The target is Carrier domain-containing protein, from Bacteria: MTSTEHEKTQRDEQARAAISELLARIAPGNDLDAIPPDADLRTELDLDSMDFLGFVVGLDDKVGVAVPEEDYPKLTTMRGAVEYVASHLPGPR
The starting binder is a nanobody: QVQLVESGGGLVQAGGSLRLSCAASGSISSIYLMGWYRQAPGKQRELVATITSGGKTLYADSVKGRFTISRDNAKNTVYLQMNSLKPEDTAVYYCRHKVLGEDEAVDYWGQGTQVTVSS

The predicted pose of the binder on its target:
Amino acid sequence: MTSTEHEKTQRDEQARAAISELLARIAPGNDLDAIPPDADLRTELDLDSMDFLGFVVGLDDKVGVAVPEEDYPKLTTMRGAVEYVASHLPGPR
Amino acid sequence: QVQLVESGGGLVQAGGSLRLSCAASGSISSIYLMGWYRQAPGKQRELVATITSGGKTLYADSVKGRFTISRDNAKNTVYLQMNSLKPEDTAVYYCRHKVLGEDEAVDYWGQGTQVTVSS
């Protein structure tokens, strides 16, 4: 595993942890690991638009990733959310 | 714990305006989302408008341009200004606040206020 692959894996793990922690608080009682990566999180977790906005706002608060409204569709799946957050994490210096 | 009290509903002719208020008491500093839902008879409850603690807003498409959500942090109150009302806006309107706890988010709901728009 190259250094670049190691760093990507660490960012992906950090992104997934933050997303999973927030979703577990927003929609408790769900097995997040059982959700297919491309399934619509709103349907799978029964999130309405206010719940989804809470998820997006929570990402900014938790990891500093501000999501503009035009990007919300990118975060409707676990795969999309992990990819988006991992690529937008404020860089370590 | 948070308690929500709605007011401002009533009967109004089409084209008219109403202003709904939702006053919150209790642990206000933990509230991160505030909003309004509505439910017409025989229909599912739907989101109308929401506002974040940072002031970001979201509206249902059916009310964009006609309804404005706002808040007054000093009064712990969220408002819904409803202009250009239509008979289709007739519903019970509910205030909802979300509180993000350590282990899980908690929802608080008001008792609802009736809005009736006559043609």
Every structure and every change in binding described here is a computational model's prediction, not a laboratory observation.

Problem: The first mutant carries one substitution in CDR3, R96->H (residues are counted straight along each chain). In the starting design, R96 forms salt bridges with the target's D48 and D51 and rests against its M50. What happens when histidine takes over?

Solution: The mutant is predicted to bind more weakly, so R96 stays. The model does not settle on a placement for H96, so no new contacts can be read. A likely reason is charge: arginine is reliably positive opposite two acids, while histidine is mostly neutral at ordinary pH.

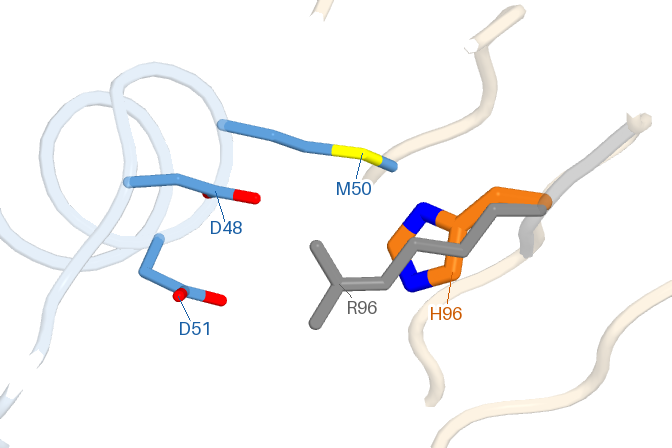
R96->H beside the target's D48, M50 and D51, with the old side chain in gray, the new one in orange and the target in blue, the mutant being laid onto the earlier pose. Throughout, dashed lines are the polar contacts of just the one model drawn; some don't hold up in repeat predictions, and the text doesn't count them.

Problem: Further along CDR3, two neighbors change together: E104->I and A105->I. E104 sits against the target's P28, and the backbone of A105 hydrogen-bonds with the backbone of the target's R25. Do two greasy side chains serve better here?

Solution: Predicted affinity is essentially unchanged, and the best design so far keeps E104 and A105. I104 only grazes R25, while I105 lies against R25 and I26 of the target. The binder's K98 also gains contact with D51. Perhaps the new nonpolar contact roughly offsets the lost backbone hydrogen bond.

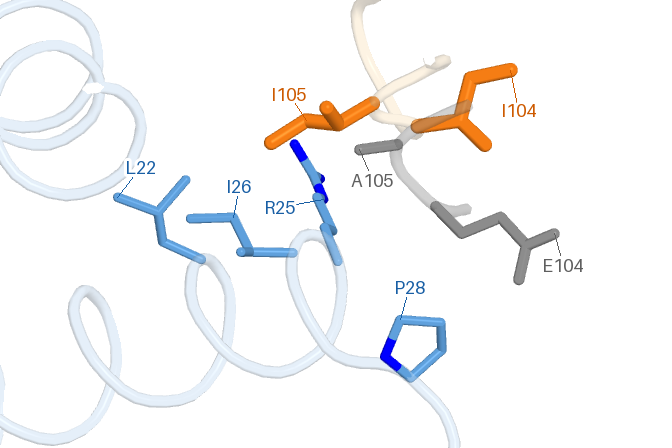
E104->I and A105->I near the target's L22, R25, I26 and P28.

Problem: Four CDR3 substitutions arrive at once: R96->N, G101->W, D103->Y and E104->R. R96 holds its salt bridges to the target's D48 and D51, and touches M50. G101 offers a backbone hydrogen bond to R25, D103 makes slight contact with R25, and E104 sits against P28. Can the loop take all four?

Solution: This mutant is predicted to bind more weakly, and none of the four is kept. None of the new side chains has a dependable modelled position. Losing the positive charge at 96 may contribute, as asparagine is neutral, but the group cannot be untangled.

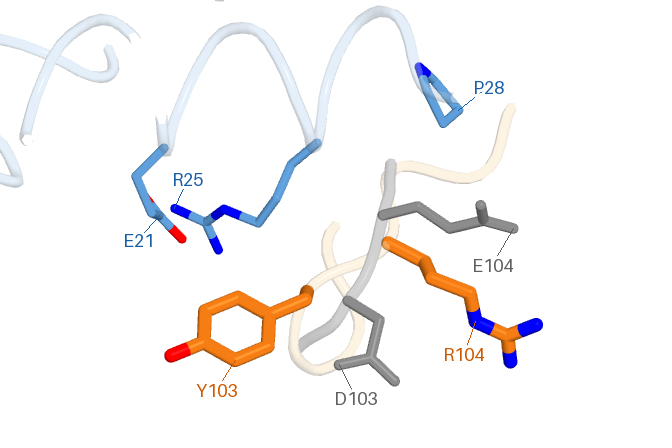
D103->Y and E104->R near the target's E21, R25 and P28, with the mutant laid onto the earlier pose.

Problem: In CDR1, L33->P stands alone. L33 nestles against the target's M50, L53 and G54. What does a smaller, more rigid residue do in its place?

Solution: Predicted affinity increases, and P33 is carried forward. P33 itself keeps only M50, but its neighbors find new partners: I31 reaches the target's D61, and Y32 trades G54 for G58 and a hydrogen bond to D61. Since this is the only substitution, the gain belongs to it. Proline's rigidity may favor a CDR1 shape that suits these neighbors.

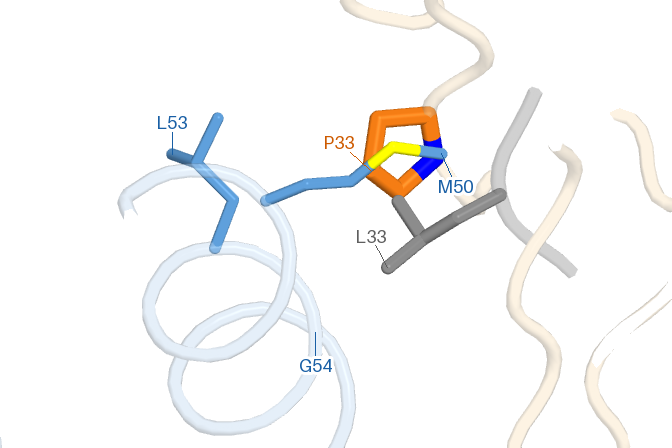
L33->P facing the target's M50, L53 and G54.

Problem: The next mutant combines T50->I in CDR2 with G101->T, D103->E and V106->I in CDR3. T50 has only slight contact with the target's M50 and L53. The backbone of G101 hydrogen-bonds to R25 and K62, D103 brushes R25, and V106 has no steady contact with the target. Does this set help?

Solution: It is predicted to bind more tightly, and all four substitutions join the best design so far. I50 now packs against S49, M50 and L53 of the target. T101 keeps the backbone hydrogen bond to R25, E103 still only brushes that residue, and I106 remains without a steady contact. E102 gains contact with K62, although Y37 loses D48 and K98 loses its hydrogen bond to the backbone of I26. The larger, nonpolar I50 is a plausible contributor, but the gain belongs to the group.

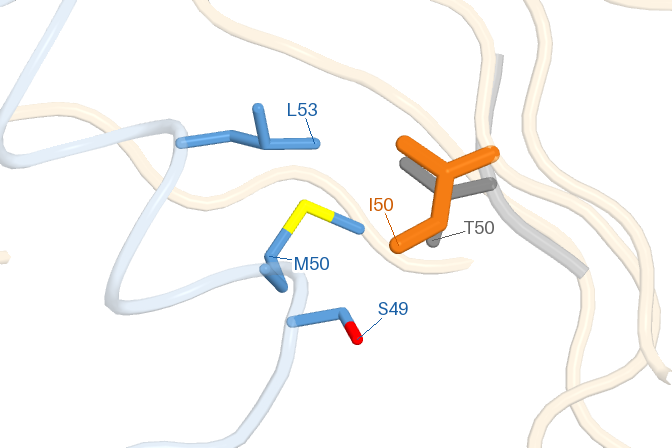
T50->I against the target's S49, M50 and L53.

Problem: P33->V, T57->I, K98->F and D107->T come as a group. P33 touches the target's M50 and L53, while K98 pairs with the acid D51 and lies along M50. T57 and D107 have no steady target contact. How does the group fare?

Solution: The mutant is predicted to bind far more weakly, and the best design so far is unchanged. V33 still meets M50 and L53, F98 meets M50 and G54, I57 grazes E69, and T107 contacts nothing steadily. Y37 regains a hydrogen bond to D48, T52 reaches V57 and L58 reaches L53. Against that, Y32 loses V57, G58 and its hydrogen bond to D61. The loss of positive charge at 98, opposite D51, may be part of the cost.

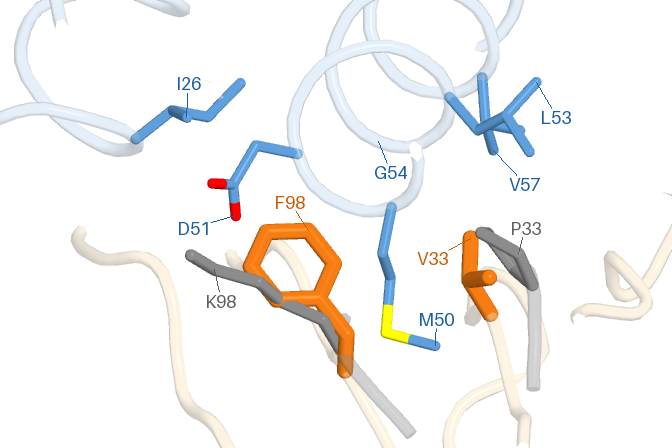
P33->V and K98->F among the target's I26, M50, D51, L53, G54 and V57.

Problem: Two substitutions, I31->V in CDR1 and K56->I in CDR2, are made together. I31 packs against the target's V57 and D61, and K56 forms a salt bridge with E69. One trims a side chain; the other removes a charge. What is the net effect?

Solution: Predicted affinity increases, so V31 and I56 are both carried forward. V31 keeps D61 but not V57, and I56 rests against E69 without a charge pair. R96 also loses its salt bridge with D51, keeping the one with D48. The contacts look thinner, not richer, so they do not explain the gain, and the pair cannot be split.

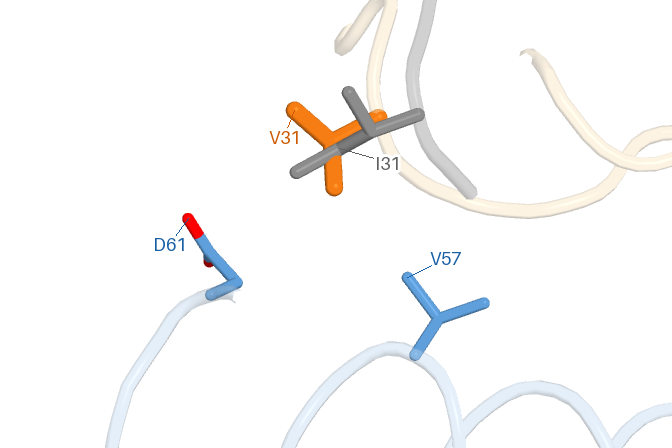
I31->V beside the target's V57 and D61.

Problem: I56->H in CDR2 is paired with L100->W in CDR3. I56 lies against the target's E69, and L100 against I26. Can a big aromatic ring at 100 cover more of the surface?

Solution: It does cover more, yet the mutant is predicted to bind far more weakly and is set aside. W100 touches R25, I26, M50, D51 and G54 of the target, H56 turns to V57, and T52 also gains V57. The whole pose shifts, however, and Y32 loses V57, G58 and D61. Tryptophan's bulk may force that shift, though H56 changes at the same time.

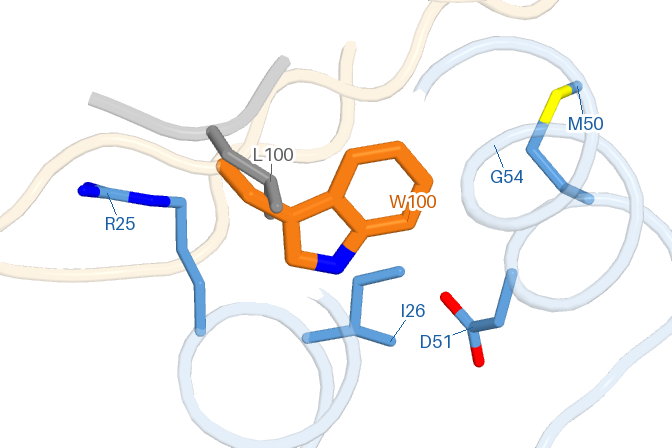
L100->W near the target's R25, I26, M50, D51 and G54, with the old binder laid onto the new pose.

Problem: L58->M in CDR2 is tried with K98->F in CDR3. L58 only skims the target's S49, whereas K98 contacts M50 and pairs with D51. Do these two swaps work together?

Solution: Predicted affinity decreases sharply, and L58 and K98 remain. Neither M58 nor F98 is placed with any confidence, so the new contacts are unknown. Removing the positive charge facing D51 is a reasonable suspect, but this pair alone cannot show it.

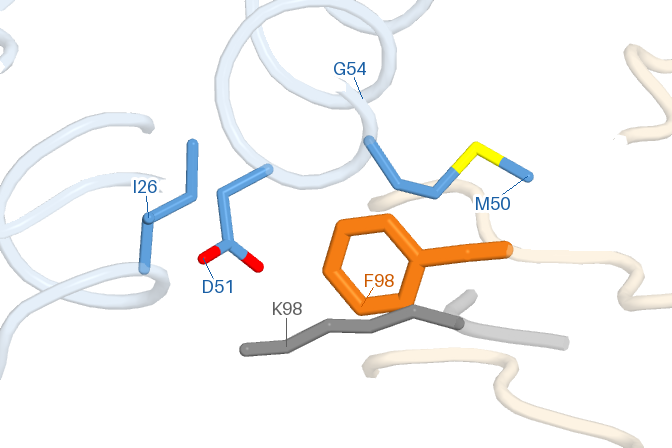
K98->F near the target's I26, M50, D51 and G54.

Problem: Now K98->F is made by itself. The lysine it replaces still touches the target's M50 and forms a salt bridge with D51. Does phenylalanine do better without company?

Solution: It is predicted to bind more weakly, though the drop is smaller than that of the pair with L58->M. K98 stays. F98 packs against I26, M50 and G54, Y37 gains M50 and a hydrogen bond to D48, and L58 gains S49. These additions do not make up the difference, which suggests that the charge pair with D51 is worth more than the extra nonpolar contact.

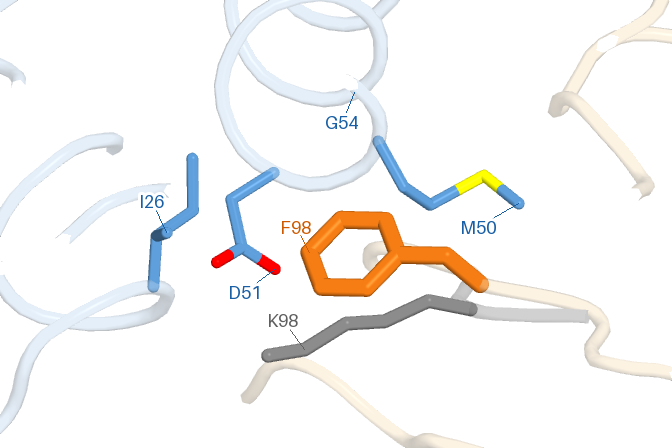
K98->F, the only substitution, near the target's I26, M50, D51 and G54.

Problem: Four substitutions span two loops: P33->L, R96->N, L100->F and E102->T. P33 packs on the target's M50 and L53, R96 pairs with D48 and touches M50, and L100 sits on I26. E102 reaches R25 through a backbone hydrogen bond and K62 through a salt bridge. Is there a better combination here?

Solution: This mutant is predicted to bind far more weakly, and nothing is carried over. The model gives no reliable position for any of the four new residues. Two charged partners disappear together, opposite D48 and K62, which may account for part of the loss.

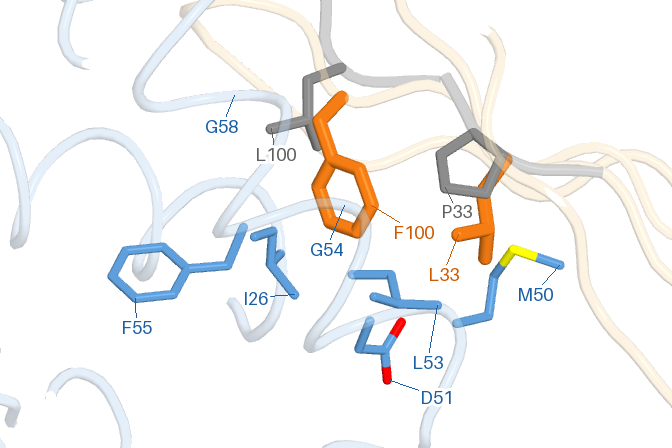
P33->L and L100->F near the target's I26, M50, D51, L53, G54, F55 and G58, with the mutant laid onto the earlier pose.

Problem: P33->I is made alongside D107->S. P33 contacts the target's M50 and L53, while D107 has no steady contact. Does a larger nonpolar side chain at 33 bring a benefit?

Solution: Predicted affinity falls by a large margin, and P33 and D107 stay. I33 meets M50 and G54, S107 touches nothing steadily, T52 gains V57, and A105 gains a backbone hydrogen bond with R25. Y32, meanwhile, loses V57, G58 and D61. Giving up proline's rigidity may disturb CDR1, although two residues change here.

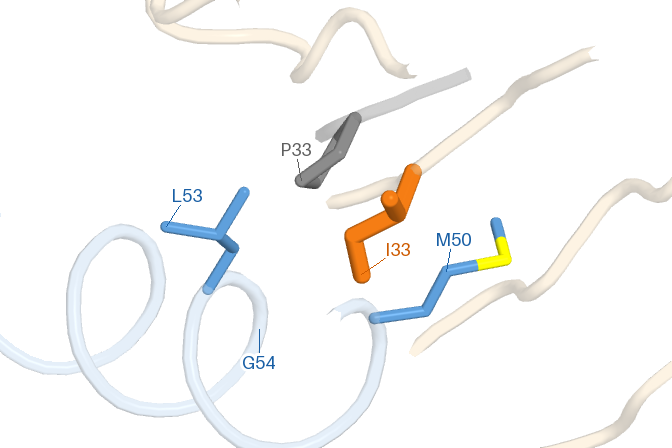
P33->I facing the target's M50, L53 and G54.

Problem: The next mutant combines P33->H, I56->H, R96->H and K98->N. The old residues touch M50 and L53 (P33), E69 (I56), D48 and M50 (R96), and M50 and D51 (K98), all on the target. R96 and K98 each supply a salt bridge. Can polar, mostly neutral side chains stand in?

Solution: The mutant is predicted to bind far more weakly, so all four are dropped. No new side chain has a trustworthy placement. The likely problem is charge, since both basic residues facing the target's acids are gone.

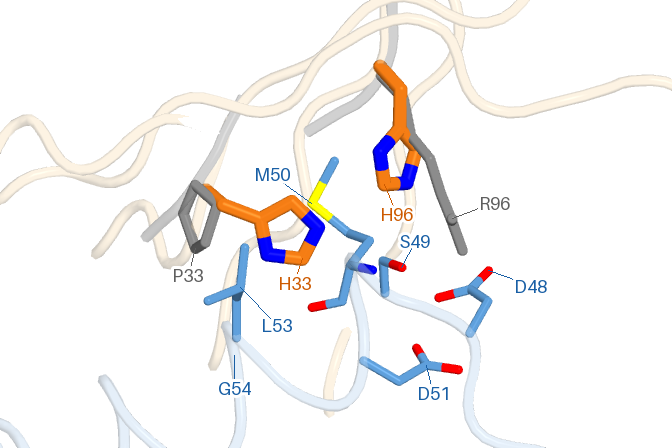
P33->H and R96->H near the target's D48, S49, M50, D51, L53 and G54, with the mutant laid onto the earlier pose.

Problem: P33->R and I50->A change one residue in CDR1 and one in CDR2. P33 packs on the target's M50 and L53, and I50 on S49, M50 and L53. What if one side chain grows and gains charge while the other shrinks?

Solution: Predicted affinity drops steeply, and P33 and I50 are retained. Neither R33 nor A50 is confidently positioned. Alanine is too small to fill isoleucine's space, a plausible but unisolated part of the loss.

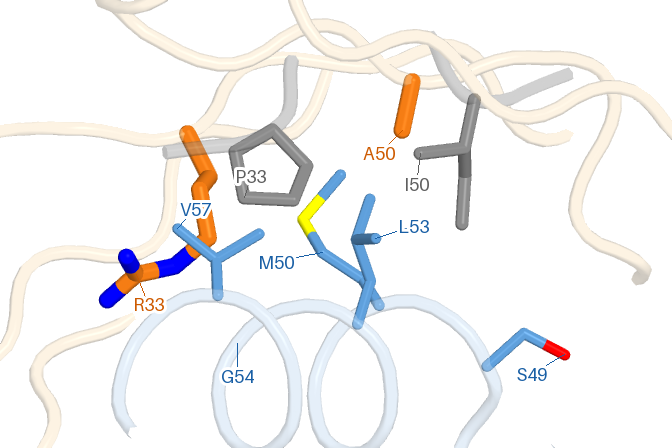
P33->R and I50->A near the target's S49, M50, L53, G54 and V57.

Problem: R96->N returns, this time with E103->L. R96 pairs with the target's D48 and packs on M50; E103 merely brushes R25. Is asparagine acceptable in this setting?

Solution: The mutant is predicted to bind more weakly, and the best design so far stands. N96 hardly reaches M50, and L103 brushes R25 much as before. P33 loses L53, while Y37 gains M50 and a hydrogen bond to D48, and L47 gains S49. Losing arginine's charge beside D48 probably matters, though E103->L may contribute.

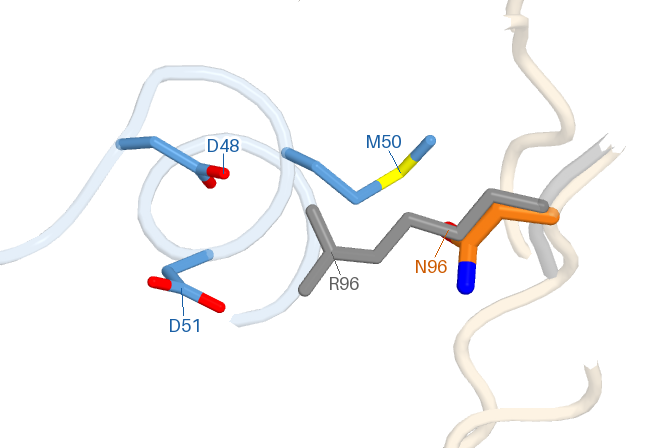
R96->N near the target's D48, M50 and D51.

Problem: Two CDR2 positions change: I50->Q and T52->W. I50 packs against the target's S49, M50 and L53, while T52 has no steady contact. Can this loop be made to grip harder?

Solution: On paper it grips more, yet the mutant is predicted to bind far more weakly and is not kept. Q50 keeps all three neighbors and adds a hydrogen bond to S49. W52 packs on L53 and Y72 and hydrogen-bonds to Y72. R96 regains its salt bridge with D51, K98 also packs on D51, and L100 reaches G54; only V31's contact with D61 is lost. The contacts do not explain this result.

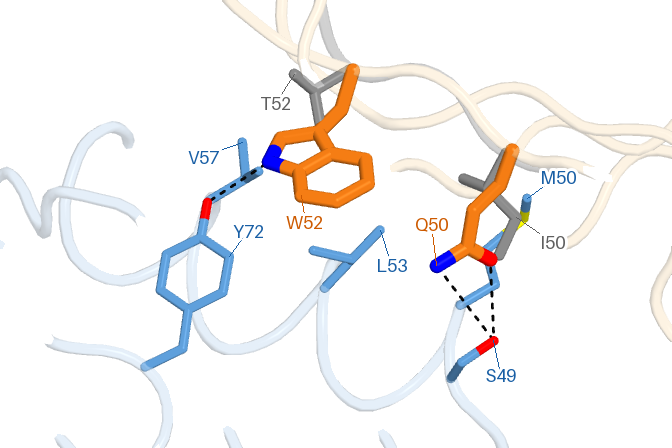
I50->Q and T52->W near the target's S49, M50, L53, V57 and Y72.

Problem: G35->F in CDR1 is combined with T101->W in CDR3. G35 is barely in contact with the target's M50, and the backbone of T101 hydrogen-bonds to R25. Is there room for two aromatic rings?

Solution: Predicted binding is far weaker, and both small residues remain. The model cannot place F35 or W101 with confidence. Bulk is the probable difficulty, because both replacements are much larger than the residues they displace.

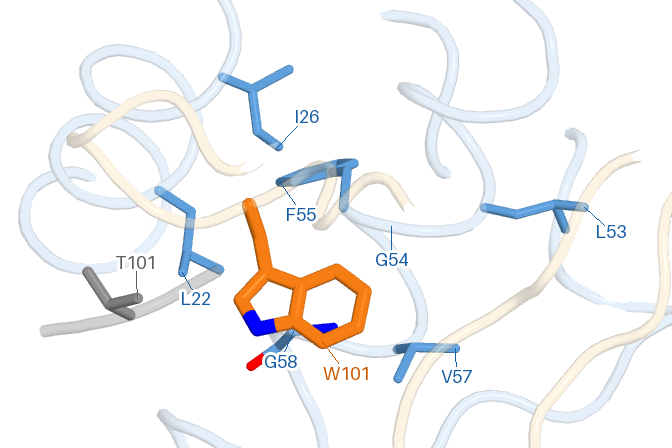
T101->W near the target's L22, I26, L53, G54, F55, V57 and G58, with the mutant laid onto the earlier pose.

Problem: V31->T, K98->F, E103->S and E104->T are made together. V31 packs on the target's D61, K98 touches M50 and pairs with D51, and E103 and E104 both brush R25. Does K98->F fare differently in this company?

Solution: The mutant is predicted to bind more weakly, and none of the four is adopted. T31 only grazes V57, F98 packs on I26, M50 and G54, and S103 and T104 still brush R25. Y37 gains a hydrogen bond to D48 and R96 a salt bridge with D51, but E102 loses its salt bridge with K62. Removing K98's positive charge fits the decline, as it does when K98->F is made alone.

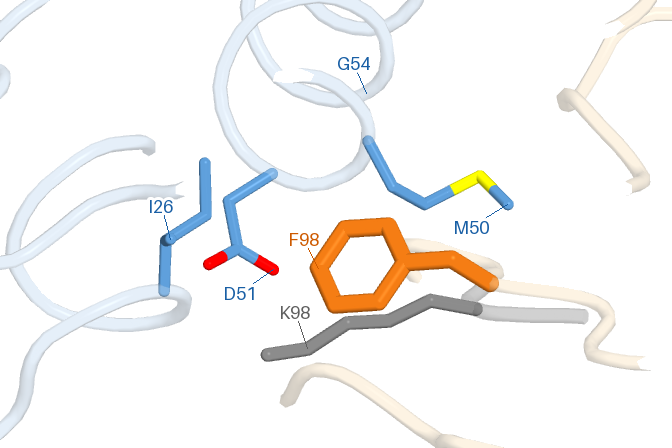
K98->F near the target's I26, M50, D51 and G54.

The best design overall is therefore the one carrying I31->V, L33->P, T50->I, K56->I, G101->T, D103->E and V106->I. It is predicted to bind far more tightly than the starting nanobody, with a modelled interface of moderate confidence: QVQLVESGGGLVQAGGSLRLSCAASGSISSVYPMGWYRQAPGKQRELVAIITSGGITLYADSVKGRFTISRDNAKNTVYLQMNSLKPEDTAVYYCRHKVLTEEEAIDYWGQGTQVTVSS

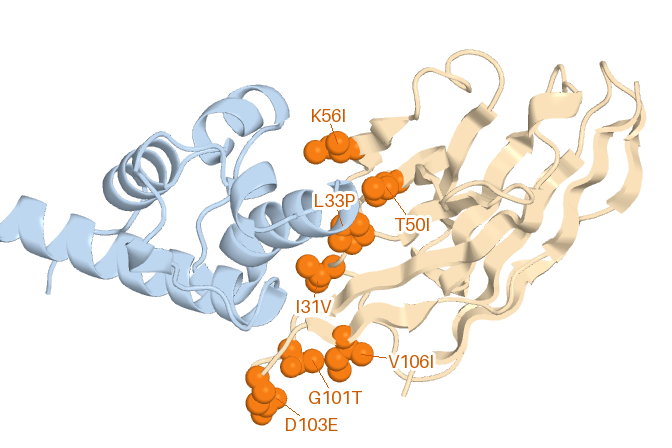
The whole final complex, with the target in pale blue, the binder in pale orange and the side chains that differ from the start as orange spheres.

What the predictions favor is a binder that sets positive charge against the target's acidic patch and fits small or nonpolar side chains around M50 and L53. Positions 96 and 98 want basic residues, facing D48 and D51. R96->H and K98->F each lower predicted affinity alone, and no group containing a neutral replacement at either position improves it.

Position 33 favors proline: L33->P helps alone, while valine, isoleucine, leucine, histidine and arginine all appear in mutants that lose heavily, always with other changes. Nearby, Y32 is worth protecting, since its contacts with V57, G58 and D61 vanish in several of the weakest mutants. At position 50, isoleucine suits S49, M50 and L53, and at 56 it is accepted beside E69, though both arrived with other substitutions.

In CDR3, a modest nonpolar residue at 100 and a small one at 101 look safest; larger aromatics there appear only in losing groups. E102 offers a negative charge to K62. Positions 104 and 105 seem more forgiving, as the isoleucine pair changes little.

Above all, avoid trading the charge pairs at 96 and 98 for greasy contact, crowding the loops with large rings, or counting contacts as proof: some mutants that touch more of the target are predicted to bind much more weakly.